The target is a YcfA family protein from Candidatus Bipolaricaulota, or possibly one domain of it. Its binding site spans several β-strands, a loop and a neighboring helical surface.

Target sequence: MLSKNLKKRLAKLKRNPKHVRFDQLDALLRAAGFTLRGVHGSHYYYKRGKKLITLVKPHGGRKFCAPQDVKDLVRYLEHEVNSHEEEL

Starting minibinder, 65 residues: GSNYNLIIISSAEKLSDGRLRIKLTIRRAGEKKLERPTVIVDRKDLSKYPPELAQIFRMFFEIFQ

Here is the predicted structure of the unmutated complex.
């Protein structure tokens, strides 16, 4: 489920959200059990069960994901995984 | 660009009449704060939503068929 390594990766991103590449967020979502279900424009749609998350891939020559999106995604994943254990 | 920088669906449930009850977490483009609305979505009304949301809602209708 959520490993110590995943929690460490989340904490690292939370402290330094300004230099996060799309591939890092893609790998993070896959490690959290999400799979890519589709792409529309710059939006990548990831699904795990009935949950869905979008990521915006950097475009226009930018190398890094928007820092606020990184912060919001990290916060969501931290809370989502903990709440998942309580759904049962 | 896009109407939203972030869209997260935390749950989706099919209602008995075929509509979906969806819990969202969204951040609109140009906004700093998150909104967490619960919306009831009818397949007939998808064109009334911004494209990003319409695509997501369509995917959920396909999943629940």
């Amino acid at each position: 489920m959520l490993s110590k390594n995943l929690k460490k990766r989340l904490a690292k991103l939370k402290r330094n959200p300004k230099h996060v590449r799309f591939d890092q967020l893609d790998a993070l979502l896959r490690a959290a059990g999400f799979t890519l279900r589709g792409v529309h424009g710059s939006h990548y749609y990831y699904k795990r069960g009935k949950k869905l998350i979008t990521l915006v891939k950097p475009h226009g020559g930018r190398k890094f994901c928007a820092p606020q999106d990184v912060k919001d995604l990290v916060r969501y994943l931290e809370h989502e995984v903990n709440s998942h254990e309580e759904e049962l | 660009g896009s109407n939203y920088n972030l869209i997260i669906i935390s749950s989706a449930e099919k209602l008995s009449d075929g509509r979906l009850r969806i819990k969202l977490t969204i951040r609109r483009a140009g906004e700093k704060k998150l909104e967490r609305p619960t919306v009831i979505v009818d397949r007939k009304d998808l064109s009334k939503y911004p494209p990003e949301l319409a695509q997501i809602f369509r995917m959920f209708f396909e999943i629940f068929q």

The target's strands offered Y45, L52, I53 and T54 for packing, while its helical surface carried the acidic D69 and D72. The starting binder paired its first strand with the target's sheet, laid its helix across Y45 and L52, and reached both aspartates with its own R27. All structures and outcomes here were computed, not measured. Each round mutated the current lead, the best design so far, and was compared with it.

Round 1 made the mutation N5->A in the binder's first strand, where asparagine had only grazed target V56 and D69. The variant ranked far better and became the current lead. Alanine lightly touched those residues and T54, while binder L6 gained packing against target I53 and binder L34 eased away from target D72. A smaller side chain probably let the strand settle without burying a polar amide.

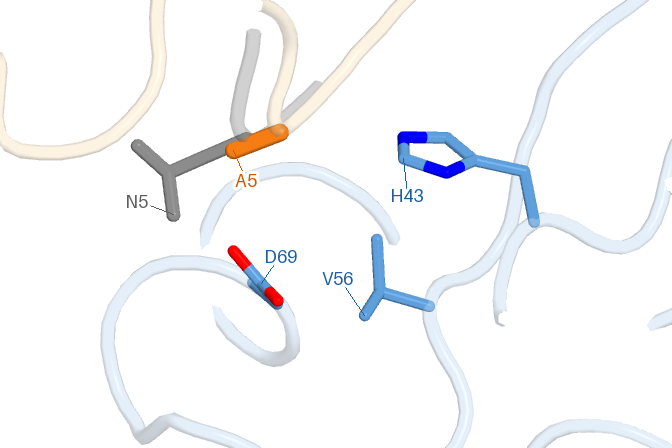
N5->A beside target H43, V56 and D69, with the old side chain gray, the new one orange and target residues blue. Only one of the repeated predictions is pictured each time, with dashes for its possible hydrogen bonds; a bond that most other predictions lack is treated as absent in the text.

Round 2 tried E52->Q in the binder's helix, where glutamate rested against target H40. Predicted binding was essentially unchanged, and the lead kept E52. Glutamine leaned on target H43 instead, suggesting that the negative charge mattered little here.

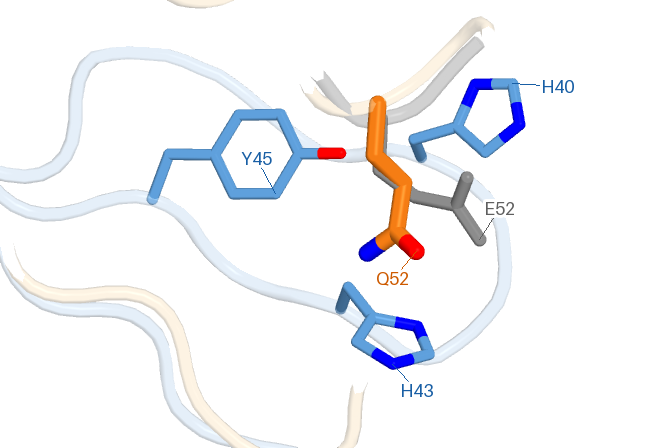
E52->Q with target H40, H43 and Y45.

In round 3, M59->F replaced a helix methionine that lay against target Y45. The mutation was predicted to destabilize the complex greatly and was dropped. Phenylalanine met target R37 and L52 instead, and binder Q55 also lost its hold on Y45. The rigid ring apparently could not fit where the flexible methionine had.

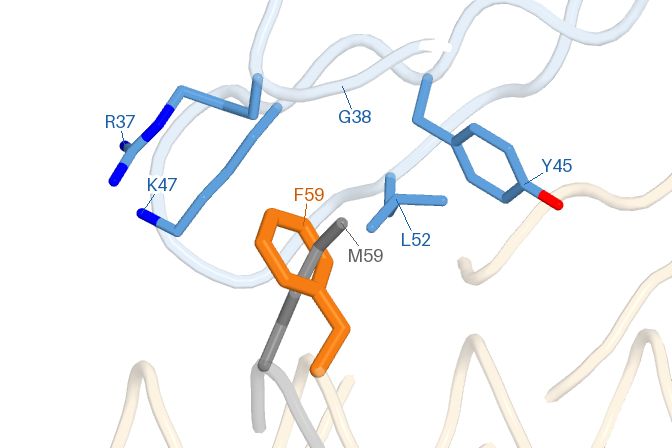
M59->F among target R37, G38, Y45, K47 and L52.

Round 4 introduced A5->L in the first strand, where alanine brushed target T54, V56 and D69. This was a far poorer predicted binder, so alanine stayed. The complex could not be modelled reliably, leaving no contacts to interpret, although crowding by the branched leucine was plausible.

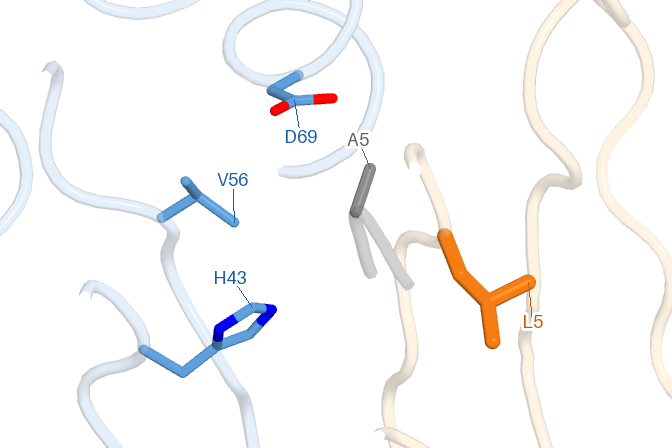
A5->L near target H43, V56 and D69.

Round 5 combined I8->F in the first strand with F60->W in the helix. Binder I8 had contacted target I53 and Y76, and F60 had covered target K50 and L52. The pair ranked far worse and was discarded. The binder shifted, placing F8 against target T54, D72 and L73, and W60 against L52 alone. Binder Q55 reached target H40, but binder Y4 and I7 lost backbone hydrogen bonds to target H43 and T54, and binder L6 left target I53. Added bulk may have disturbed the strand pairing, though neither mutation could be blamed alone.

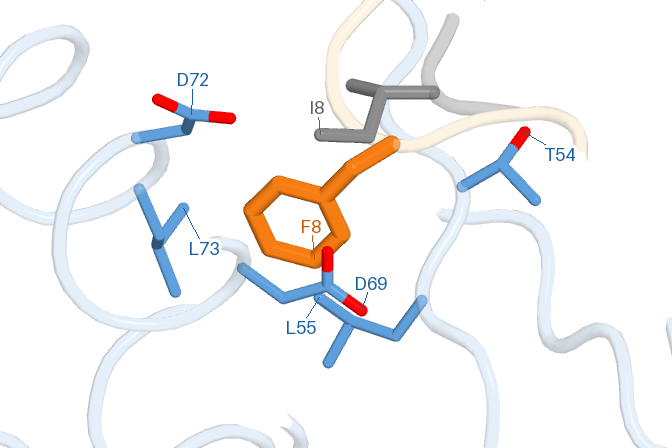
I8->F with target T54, L55, D69, D72 and L73, the old binder overlaid on the new pose.

Round 6 paired R43->K, at a binder loop position with no lasting target contact, with M59->Q, at the helix position facing target Y45. The predicted effect was strongly negative, and neither was kept. Binder K43 stayed clear of the target, Q59 only skimmed target R37 and Y45, and binder L6 lost target I53. Exchanging a hydrophobic side chain for a polar amide at 59 seemed the likelier cause, but it was not tested separately.

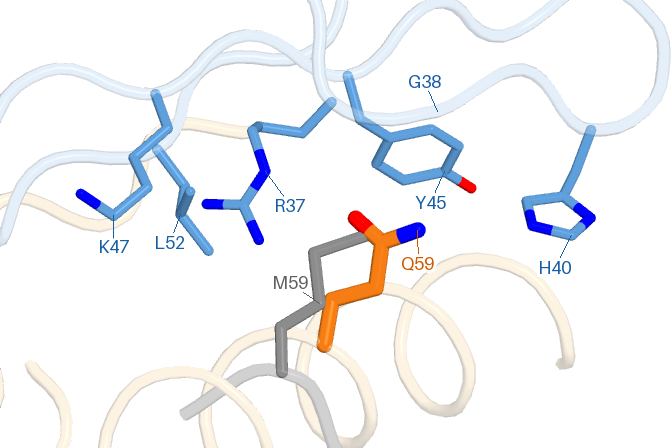
M59->Q amid target R37, H40, Y45, K47 and L52.

Round 7 applied M59->Y to the same methionine on target Y45. It was predicted to weaken binding sharply, leaving the lead unchanged. Tyrosine lay against target K47 and L52, and binder Q55 again parted from Y45. Both aromatic replacements thus gave up the same packing, which pointed to a problem of shape.

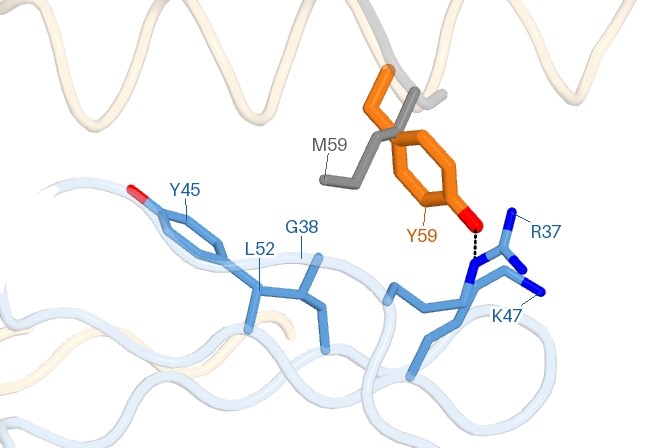
M59->Y with target R37, G38, Y45, K47 and L52.

In round 8, I56->A shortened a helix residue that sat on target Y45 and L52. The mutation was predicted to stabilize the complex and entered the lead. Alanine retained both contacts. Binder E52 gained packing on target H43 and a hydrogen bond to Y45 involving the backbone, while binder M59 reached target R37. Trimming the side chain may have let the helix sit closer, so that its neighbors contributed more.

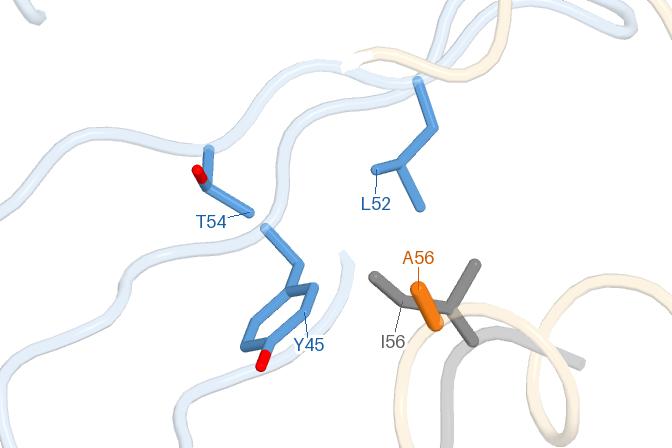
I56->A facing target Y45, L52 and T54.

Round 9 made two helix mutations, P51->H and M59->V. Proline had grazed target H40, and methionine had nestled among target R37, Y45, K47 and L52. The variant ranked about level with the lead and was not adopted. Histidine found no steady partner, but valine preserved methionine's contacts. Binder Q55 gained target H40, and binder A56 lost target L52. Position 59 therefore seemed to tolerate a smaller aliphatic residue, at least in this combination.

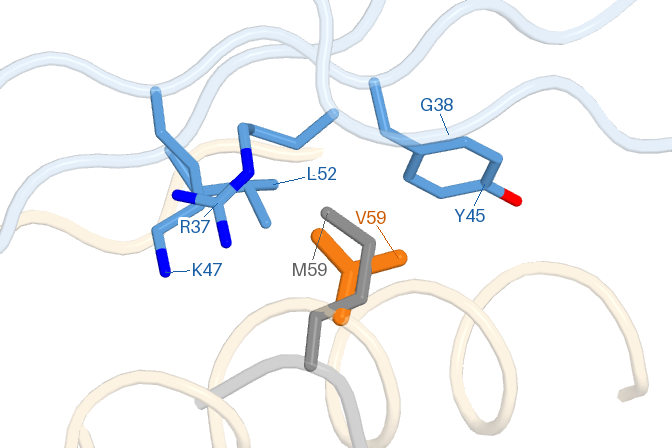
M59->V surrounded by target R37, G38, Y45, K47 and L52.

Round 10 joined P50->A, in a binder loop without steady target contact, to F60->M in the helix, where phenylalanine lay across target K50, K51 and L52. The result was a better predicted binder, and both mutations were carried forward. Binder A50 remained out of contact, M60 touched target K50 and L52, and binder M59 gained a backbone hydrogen bond with target K47. Methionine may have fitted more easily, or removing proline may have relaxed the approach to the helix; the round could not separate these effects.

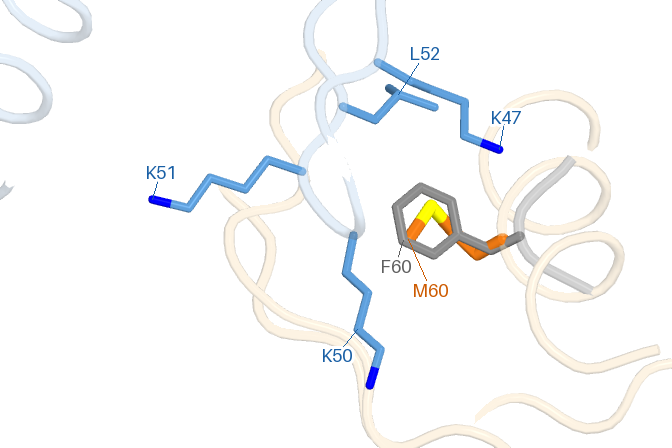
F60->M alongside target K47, K50, K51 and L52.

Round 11 tested I9->V in the first strand, where isoleucine packed against target L52 and paired with its backbone. The predicted effect was neutral, and I9 was retained. Valine made the same interactions, as might be expected of another β-branched residue well suited to a strand.

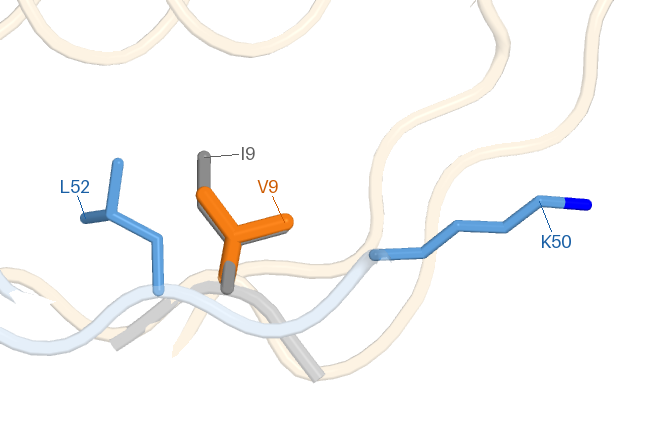
I9->V next to target K50 and L52.

In round 12, L34->K changed a binder loop residue that made only glancing contact with target D72. It was predicted to strengthen binding and joined the lead. Lysine packed against D72 and formed a salt bridge with it, while binder Q55 gained target H40. The charge pairing probably outweighed any repulsion from target R75 nearby.

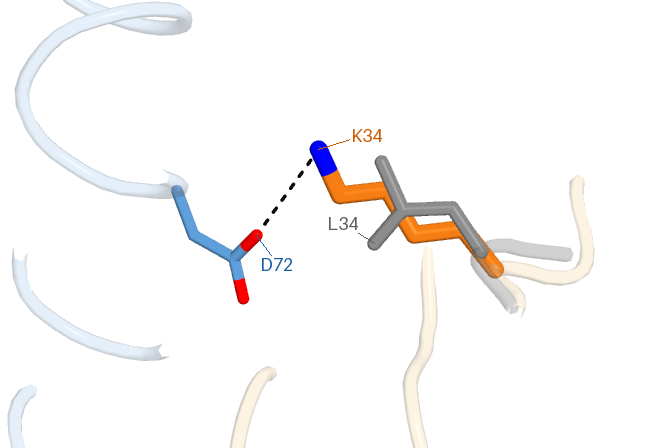
L34->K with target D72.

Round 13 made A12->R in the first strand, where alanine just reached target K50. The ranking hardly moved, so the lead stood. Arginine brought its positive charge near that lysine, and binder M60, I63 and F64 all lost their packing on it. Binder R27 gained packing on target D72, which may have offset the losses.

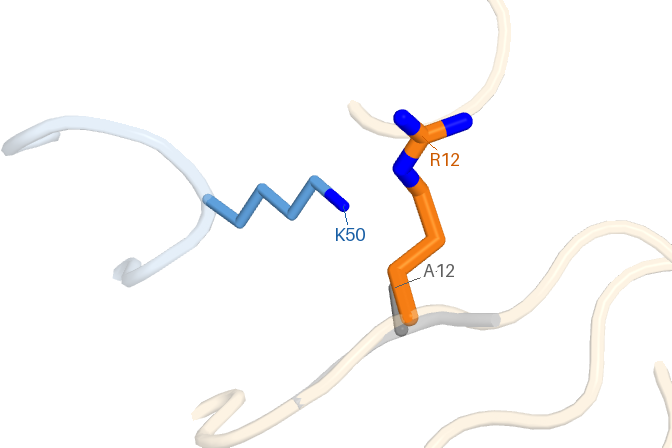
A12->R near target K50.

Round 14 tried A12->F on the same alanine at the fringe of target K50. Predicted binding stayed about the same, and alanine was kept. Phenylalanine rested on K50, while binder M60 moved from that residue to target K47. Binder M59 lost its hydrogen bond to K47, and binder I63 its packing there. Contacts appeared to have been traded without a net gain.

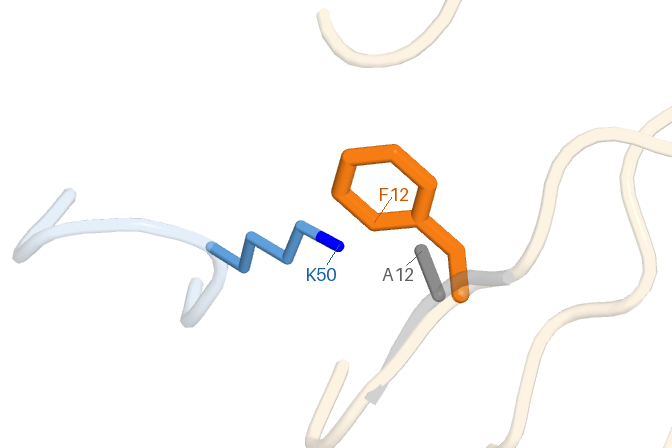
A12->F beside target K50.

Round 15 introduced I7->T in the first strand, where isoleucine lay against target T54 and formed backbone hydrogen bonds with it. The variant ranked far worse and was set aside. The binder adopted a different pose, in which threonine had no stable target contact. Although threonine is also β-branched, it is smaller and more polar, so the backbone pairing probably depended on hydrophobic support from the side chain.

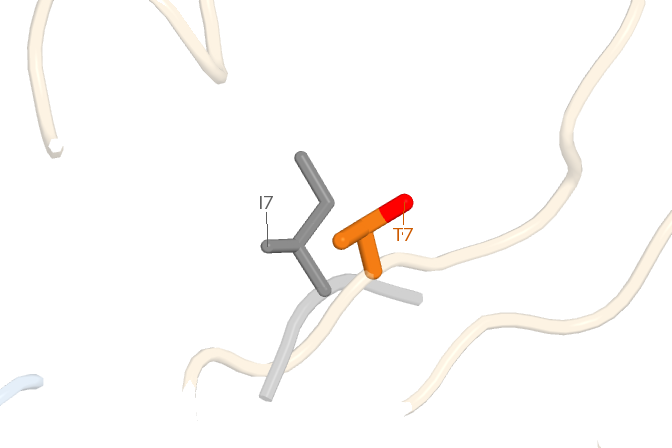
I7->T, with the old binder superimposed on the new pose and no target residue near enough to draw.

In round 16, A5->M lengthened the first-strand alanine that lightly touched target H43, T54, V56 and D69. The predicted effect was negative, and A5 remained. Methionine packed against V56, but binder L6 lost target I53. Together with asparagine and leucine, this suggested that larger residues fitted poorly here, whether polar or hydrophobic.

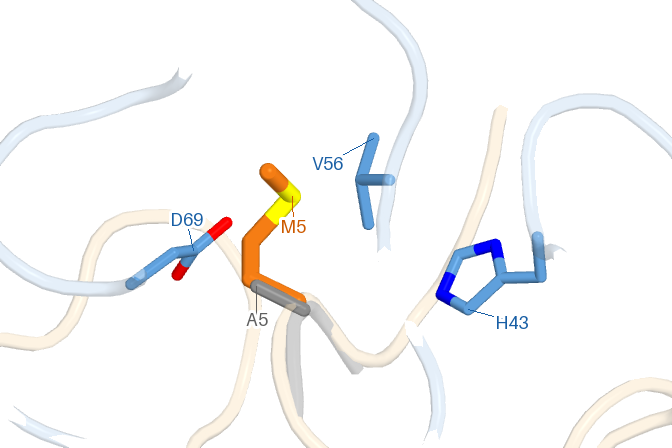
A5->M with target H43, V56 and D69.

Round 17 made I7->Y at the strand residue paired with target T54. It was predicted to destabilize the complex substantially and was rejected. Tyrosine kept the packing and hydrogen bonds with T54 and added target H43, yet binder L6 lost target I53. The ring may have strained the strand's fit, although the contacts did not fully explain so large a penalty.

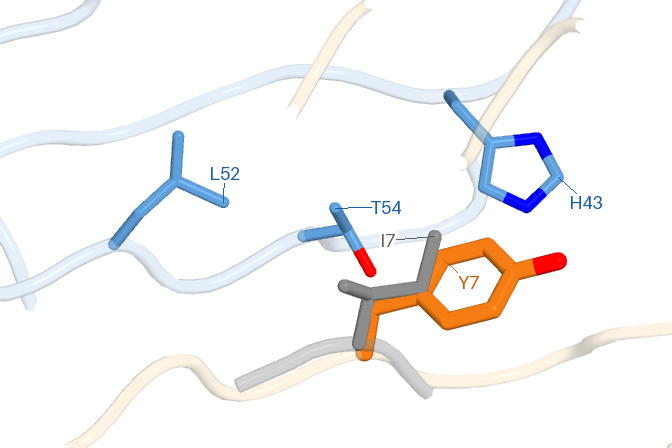
I7->Y among target H43, L52 and T54.

Round 18 placed E31->P in a binder loop, where glutamate had skimmed target Q68. This gave a poorer predicted binder, and glutamate stayed. Proline made no persistent target contact, and binder Q55 lost target H40. These small changes offered no clear explanation, though proline might have constrained the loop unfavorably.

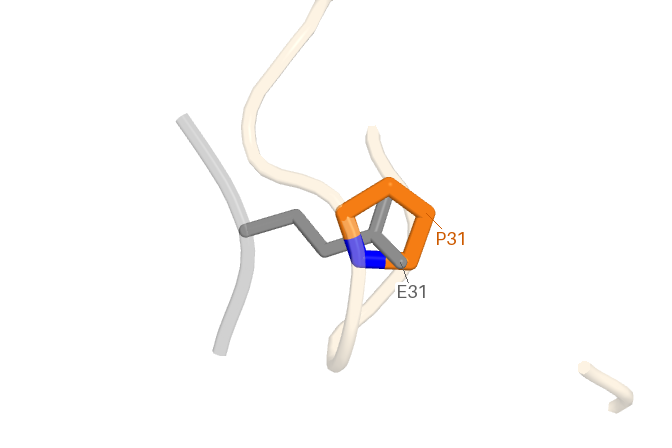
E31->P, with no target residue close enough to be shown.

Round 19 tested Q55->S in the helix, where glutamine leaned on target H40 and Y45. The variant ranked much like the lead and did not replace it. Serine kept both contacts and hydrogen-bonded to H40. Binder A5 gained a backbone hydrogen bond to target T54, binder E62 a salt bridge with target R37, and binder M59 a contact with target G38. However, M59 lost its interactions with target K47, and binder I63 left target K50, so gains and losses seemingly cancelled.

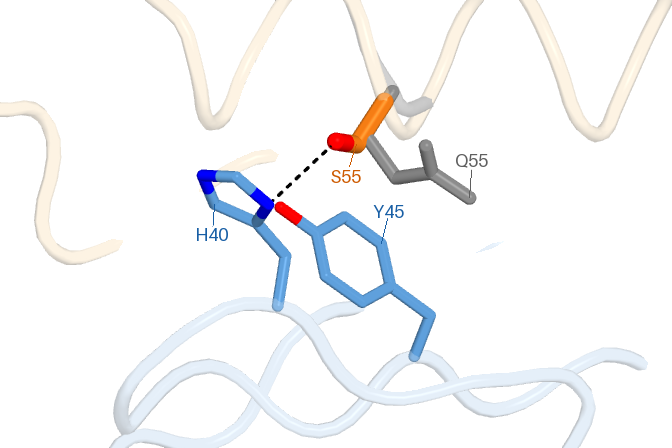
Q55->S with target H40 and Y45.

The best design overall was the lead from round 12, carrying N5->A, L34->K, P50->A, I56->A and F60->M. It ranked far better than the start, and its interface was predicted with confidence.

Final sequence: GSNYALIIISSAEKLSDGRLRIKLTIRRAGEKKKERPTVIVDRKDLSKYAPELAQAFRMMFEIFQ

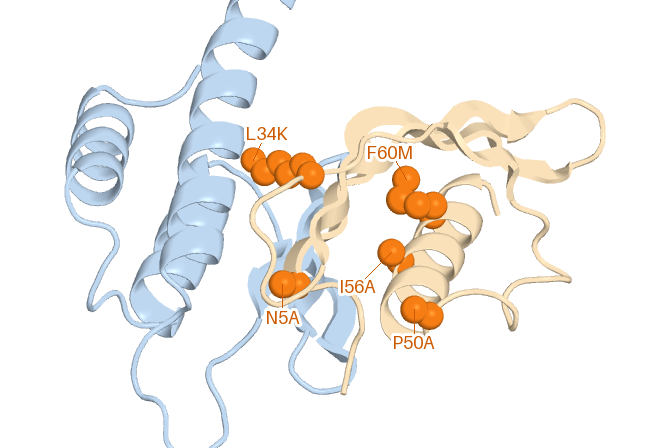
The whole final complex, with the target pale blue, the binder pale orange and side chains that differ from the start as orange spheres.

Against this target, the predictions favored a binder strand whose I7 and I9 paired with the backbone of target T54 and L52, supported by binder L6 and I8 on target I53. Position 5 did best as a small alanine, position 7 preferred isoleucine to threonine or tyrosine, and position 9 accepted isoleucine or valine. Opposite the target's acidic patch, the models favored positive charge, with binder R27 bridging target D69 and D72 and binder K34 also engaging D72.

On the binder's helix, they favored a small residue at 56 and a nonaromatic hydrophobic one at 59, both over target Y45 and L52. Binder M60, I63 and F64 covered the region around target K50, while binder positions 52 and 55 tolerated the polar alternatives tried. The changes to avoid, according to the predictions, were added bulk at binder position 5, aromatic rings or probably a polar amide at 59, larger aromatics at 8 and 60 together, and proline at 31.